Student: The target is a bacterial DM2 domain-containing protein.

Target sequence: MAAKNNALNKPVTLSSELENVVGKGPMTRAQVTSKVWEHIKANDLQDANDRRMINPDAKLGAVIGKDQISMFKMTAAVSKHLT

Starting minibinder sequence: SEEEEKEFLRDNISAFEATEEERRRALRILFRILQEAKRRAREREYSDEEIRELVMEVGEEETRGVRNENVNKIIREIYLEIAERLIREKRANQ

The predicted pose of the binder on its target:
Amino acid sequence: MAAKNNALNKPVTLSSELENVVGKGPMTRAQVTSKVWEHIKANDLQDANDRRMINPDAKLGAVIGKDQISMFKMTAAVSKHLT
Amino acid sequence: SEEEEKEFLRDNISAFEATEEERRRALRILFRILQEAKRRAREREYSDEEIRELVMEVGEEETRGVRNENVNKIIREIYLEIAERLIREKRANQ
């Protein structure tokens, strides 16, 4: 095992729901993170009154749930869609 | 050791595109998160999920004044790795 301490650079397999948001995998966790943020910005999903909160659209909602969620909790929810 | 912890954090930060200033700022904040979470985790016994929640809470506290979005993004991704490191250390010490 070529164990690195940096899981963020290891390619991961994505769920179908996550691929709808970020594109086909495999890709690294760091790449997933950047692409989720591109989606959020492109679709203006940050809450106007509290930019630390995300209001999901339908695609992102399939991954993180449909309710408003903090940015930190969103990261944990996305990680559940990686293998 | 603190040096091992800093190398762990630098390695994780290297996964992201960032300026040197953003990397230094992310390192400082992440190190504070790690040290504070360790301090709180020593005060009582925490389950694995409680450790994840603890690190998330500390991360939210330590980023409250951070306006750089790239630095915030980096911190939000790496706190999960901090949590997993602390969980592994807890298990190794049992």

Tutor: Every structure and binding outcome here comes from prediction rather than measurement.

Student: The first trial is D11G with L80V. Does it bind better or worse than the starting design?

Tutor: Worse, by prediction. Originally, binder Asp11 makes a backbone hydrogen bond with target Asn6, and binder Leu80 rests on target Thr75 and Ala76. Smaller side chains may weaken either patch, but the variant cannot be placed reliably on the target. The starting sequence remains the working design.

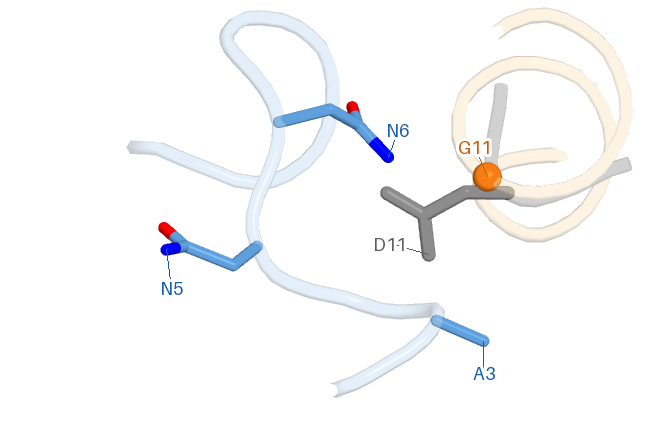
D11G near target Ala3, Asn5 and Asn6, with the old side chain gray, the new one orange and target residues blue. Dashes in these pictures mark polar contacts in a single prediction; the text counts only contacts that most of the models share.

Student: If we swap in E69D, does the binder hold on any differently?

Tutor: Not really, in the model. Binder Glu69, in helix 4, only grazes target Gln46 and Arg51. The shorter aspartate forms a salt bridge with Arg51, but without a clear benefit, so the working design stands.

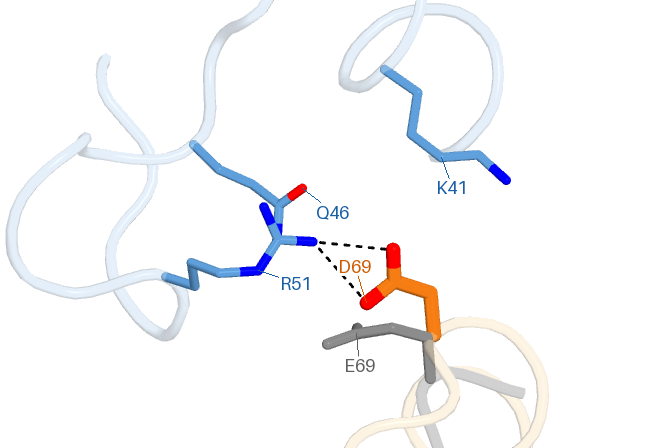
E69D beside target Lys41, Gln46 and Arg51.

Student: Is binding diminished with F8S and N12L?

Tutor: No, predicted binding is about the same, and neither is kept. In binder helix 1, position 8 has no lasting target contact either way. Leu12 retains the asparagine's contact with target Leu8 and adds Asn6, while binder Asp11 stops packing there.

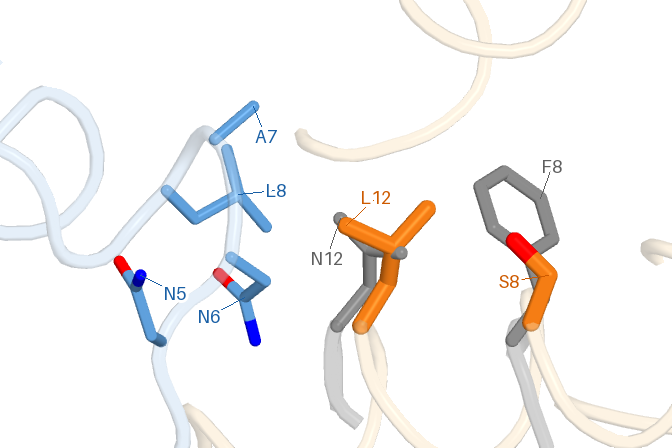
N12L and F8S with target Asn5, Asn6, Ala7 and Leu8.

Student: I'm deciding whether to order E69D with K73M. Better or worse?

Tutor: Better; predicted binding improves, and both enter the working design. Binder Asp69 again pairs with target Arg51. Binder Met73 keeps the lysine's packing on target Thr33 and Trp37 and adds Ser34. Since E69D alone made little difference, methionine probably matters, perhaps because an uncharged, flexible chain suits the surface beside tryptophan.

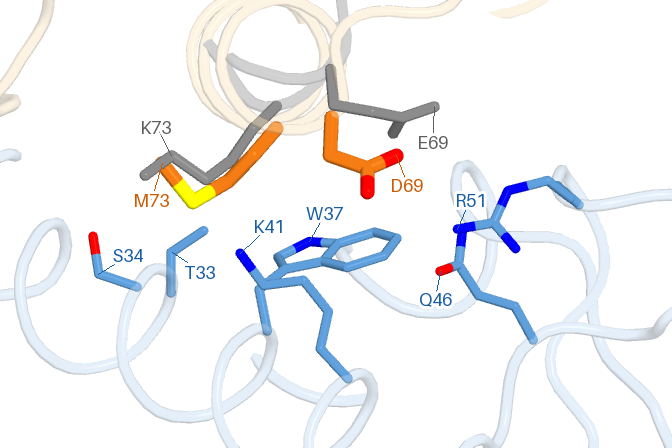
K73M and E69D with target Thr33, Ser34, Trp37 and Arg51.

Student: Do T63Y and L80R change the binder's hold?

Tutor: Not really, as computed, so both are dropped. Binder Thr63 skims target Arg52, whereas tyrosine finds no steady partner. Binder Arg80 gives up leucine's packing on target Thr75 and sits near the similarly positive Arg29. A new backbone hydrogen bond between binder Glu77 and that arginine may compensate.

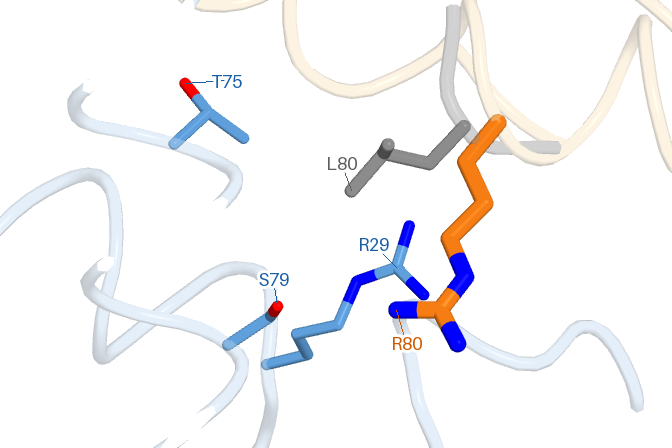
L80R near target Arg29, Thr75 and Ser79.

Student: Is binding diminished with D11Y and E60W?

Tutor: Yes, it is predicted to fall, and the working design stays. Binder Asp11 hydrogen-bonds with target Lys4 and Asn6, while binder Glu60 brushes target Arg52. With both aromatics, no dependable bound arrangement emerges. Losing the aspartate's bonds is a plausible cause, but neither replacement is isolated.

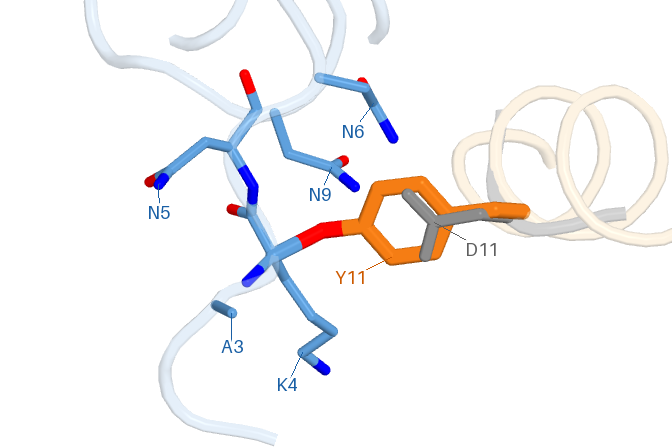
D11Y near target Lys4, Asn6 and Asn9.

Student: Does I78M bind better or worse than the working design?

Tutor: Worse; modelled binding drops, so isoleucine stays. Binder Ile78 hardly reaches target Leu8, and methionine makes no consistent contact. The salt bridge from binder Asp69 to target Arg51 disappears, suggesting an indirect effect on how helix 4 sits.

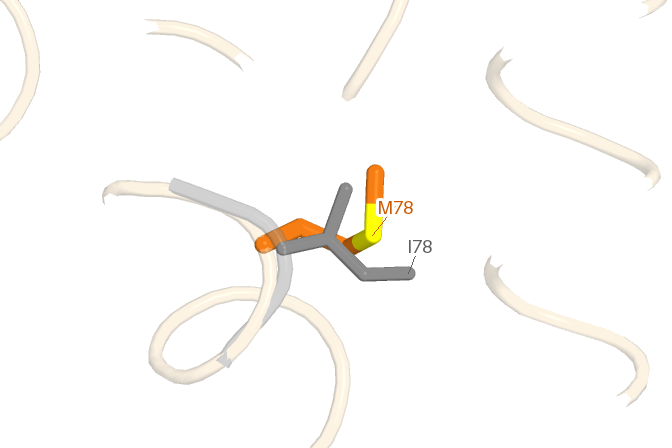
I78M with the old binder laid onto the new pose and no target residue close enough to draw.

Student: If we swap in Y79T, is the hold any different?

Tutor: Yes, it is predicted to hold better, and Thr79 joins the working design. Both side chains pack from helix 4 against target Phe72, so that contact needs no large ring. Binder Arg76 also ceases to lie close to target Arg52, which may ease repulsion.

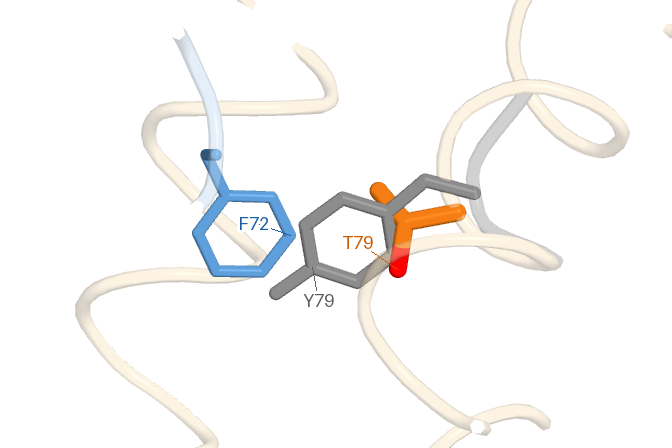
Y79T beside target Phe72.

Student: Is binding diminished with A15Y and E77W?

Tutor: Yes, greatly, in the prediction, and both are discarded. Binder Ala15 has only glancing contacts, while tyrosine packs on target Asn6, Leu8 and Asn9. Binder Trp77 keeps a hydrogen bond to target Thr33 and reaches Thr75 and Val78, but loses glutamate's salt bridge with Arg29. Binder Asp11 and Met73 also lose contacts, so the added bulk may disturb the surrounding fit.

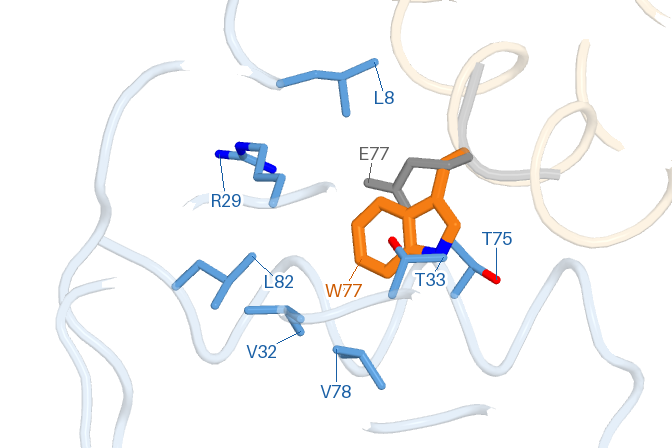
E77W among target Leu8, Arg29, Thr33, Thr75 and Val78.

Student: Would N12L with G59I be a better or worse one to order?

Tutor: Worse, by prediction, so neither stays. Binder position 12 touches target Asn6 and Leu8 either way. In helix 3, Ile59 presses on target Phe72, which glycine scarcely met. N12L was tolerated alongside F8S, so crowding by isoleucine is the likelier explanation, though unproven.

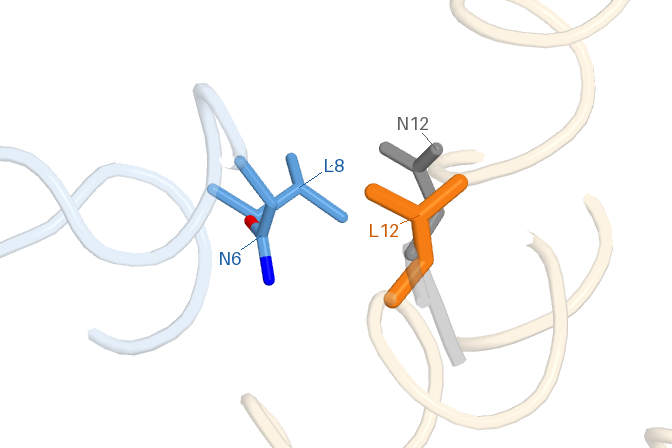
N12L beside target Asn6 and Leu8.

Student: With R64F and R76S, does the binder hold on differently?

Tutor: Yes, far better in the model, and both join the working design. Binder loop residue Arg64 lay near the positive target Arg52; phenylalanine removes that charge and merely brushes it. Binder Ser76 preserves packing on target Met71 and Phe72 and adds a hydrogen bond to Thr75. Binder Thr63 now hydrogen-bonds with target Arg52 and meets Met71. Shedding positive charge and bulk may allow closer seating, but the credit belongs to the pair.

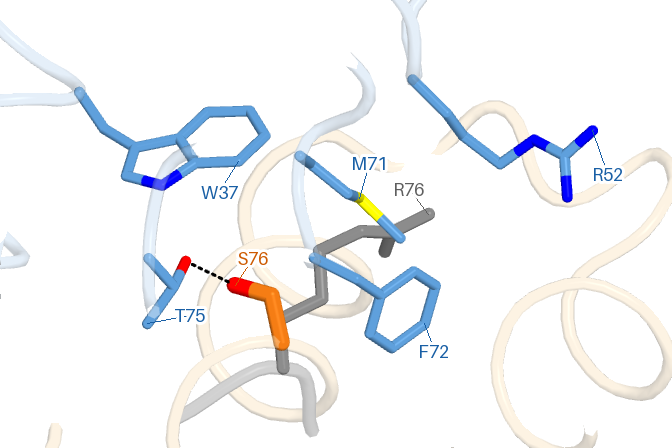
R76S among target Trp37, Arg52, Met71, Phe72 and Thr75.

Student: Do A15T and E81Q diminish binding?

Tutor: No, computed binding is about level, and the working design stands. Both binder positions still touch target Leu8. Gln81 loses glutamate's salt bridge with target Arg29, perhaps tolerably because binder Glu77 also pairs with it.

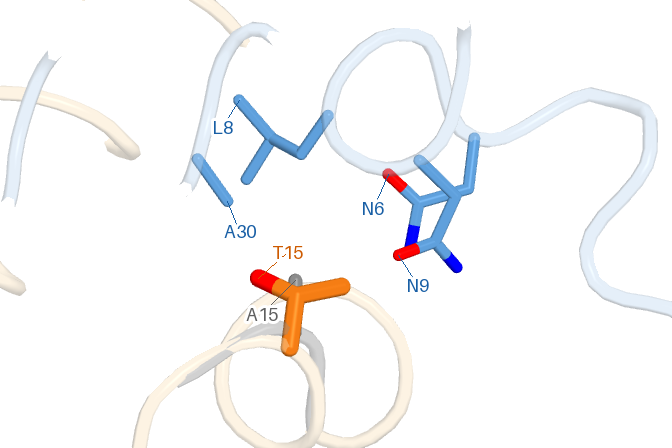
A15T near target Asn6, Leu8, Asn9 and Ala30.

Student: Is F16Y with I75Q better or worse?

Tutor: Worse; expected binding drops, and neither is adopted. In the binder loop, Tyr16 keeps phenylalanine's contacts with target Leu8, Ala30 and Thr33. Binder Gln75 largely loses isoleucine's packing on target Phe72. A polar amide probably suits that ring less, although tyrosine could contribute too.

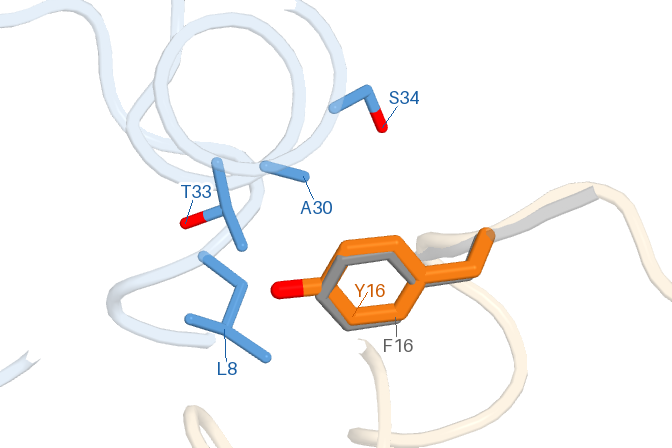
F16Y with target Leu8, Ala30, Thr33 and Ser34.

Student: Does swapping in E53D alter the hold?

Tutor: Not really, by prediction, so glutamate stays. Neither side chain at this helix 3 position steadily engages the target. Binder Glu77 and Leu80 lose some packing elsewhere, without evident cost.

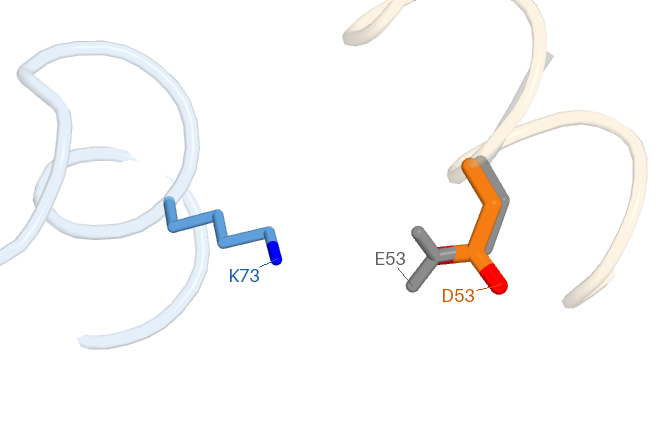
E53D with target Lys73.

Student: Is binding diminished with N72Y and I75V?

Tutor: Yes, predicted binding falls sharply, and both are set aside. Binder Asn72 touches target Met71; tyrosine also reaches Arg52 and Phe72. Binder Val75, though shorter than isoleucine, still meets Phe72. Meanwhile binder Phe16, Met56 and Glu60 lose contacts, suggesting that the pair shifts the wider fit.

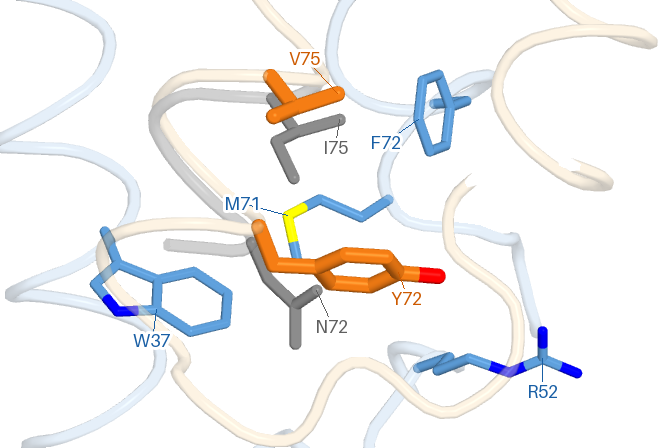
N72Y and I75V with target Trp37, Arg52, Met71 and Phe72.

Student: I'm considering ordering E77Q. Better or worse?

Tutor: Neither; the prediction is about the same, and glutamate remains. Binder Gln77 loses the salt bridge to target Arg29, but keeps the Leu8 contact and Thr33 hydrogen bond, and packs on Thr75. The charge seems dispensable here.

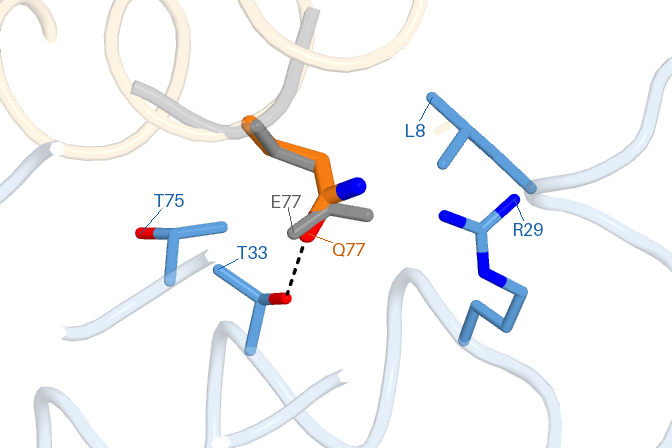
E77Q among target Leu8, Arg29, Thr33 and Thr75.

Student: If we swap in E60I and V66Q, does the hold change?

Tutor: Not appreciably in the model, so neither is carried forward. Binder Ile60 loses glutamate's hydrogen bond to target Ser70, yet retains the Phe72 packing and the backbone bond to Arg52, which needs no particular side chain. Binder position 66 only grazes that arginine either way.

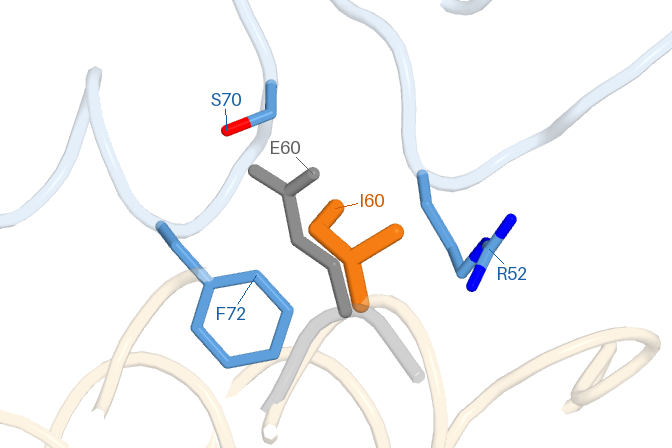
E60I beside target Arg52, Ser70 and Phe72.

Student: Is binding diminished with M56L and E81D?

Tutor: No, it is computed to be much the same, leaving the working design unchanged. Binder Leu56 keeps methionine's contact with target Phe72 but loses Lys73. Binder Asp81 keeps the salt bridge to target Arg29 but loses Leu8. A new bridge between binder Glu7 and target Lys4 may offset this.

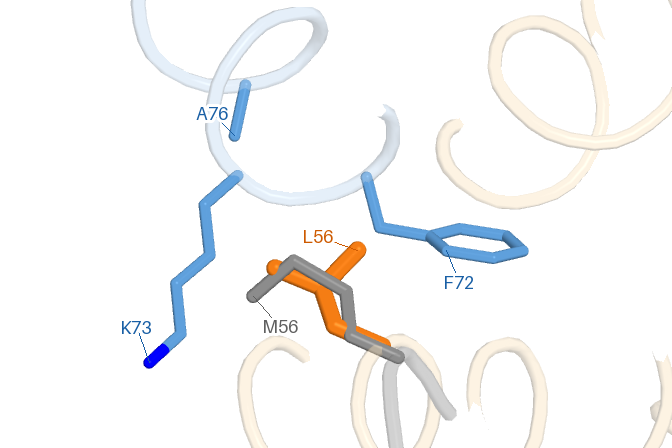
M56L near target Phe72, Lys73 and Ala76.

Student: Does N12D bind better or worse?

Tutor: Neither, by prediction, so asparagine stays. The similarly shaped aspartate still rests on target Leu8, suggesting that this binder position tolerates a charge.

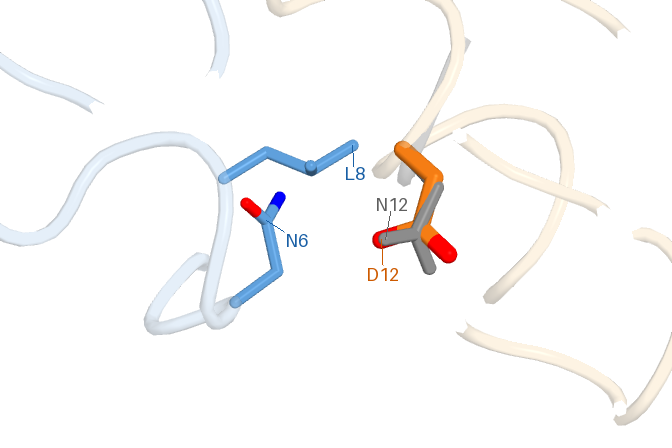
N12D beside target Asn6 and Leu8.

Student: Which design is best overall?

Tutor: The one carrying R64F, E69D, K73M, R76S and Y79T. It is predicted to bind far better than the start, with a confidently modelled interface.

Final sequence: SEEEEKEFLRDNISAFEATEEERRRALRILFRILQEAKRRAREREYSDEEIRELVMEVGEEETFGVRNDNVNMIISEITLEIAERLIREKRANQ

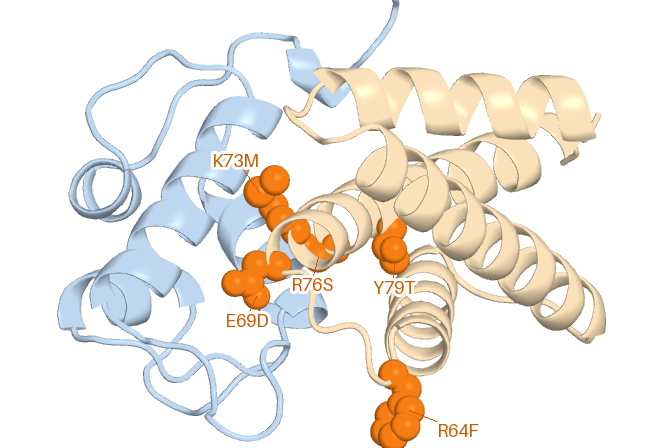
The final complex, with the target pale blue, the binder pale orange and side chains differing from the start as orange spheres.

Student: What does this target want from a binder?

Tutor: The predictions favor mostly nonpolar packing of moderate size around target Met71 and Phe72, from binder Met56, Ile75 and Thr79, with a small Ser76 bonding to target Thr75. They favor methionine at binder 73 against target Trp37. Near target Arg51 and Arg52, they favor neutral or acidic partners, such as binder Glu60, Thr63 and Asp69, over the arginine pair at binder 64 and 76.

Across the interface, binder Asp11 supplies hydrogen bonds to target Asn6, Phe16 covers target Leu8, and glutamate or glutamine at 77 bonds to target Thr33. Binder positions 12 and 81 appear more forgiving.

The predictions disfavor methionine at binder 78, and the paired changes that remove Asp11, make position 75 smaller or polar, or add substantial bulk at 15, 59, 72 or 77, though individual blame within those pairs is uncertain. Extra contacts from a larger side chain do not by themselves improve predicted binding.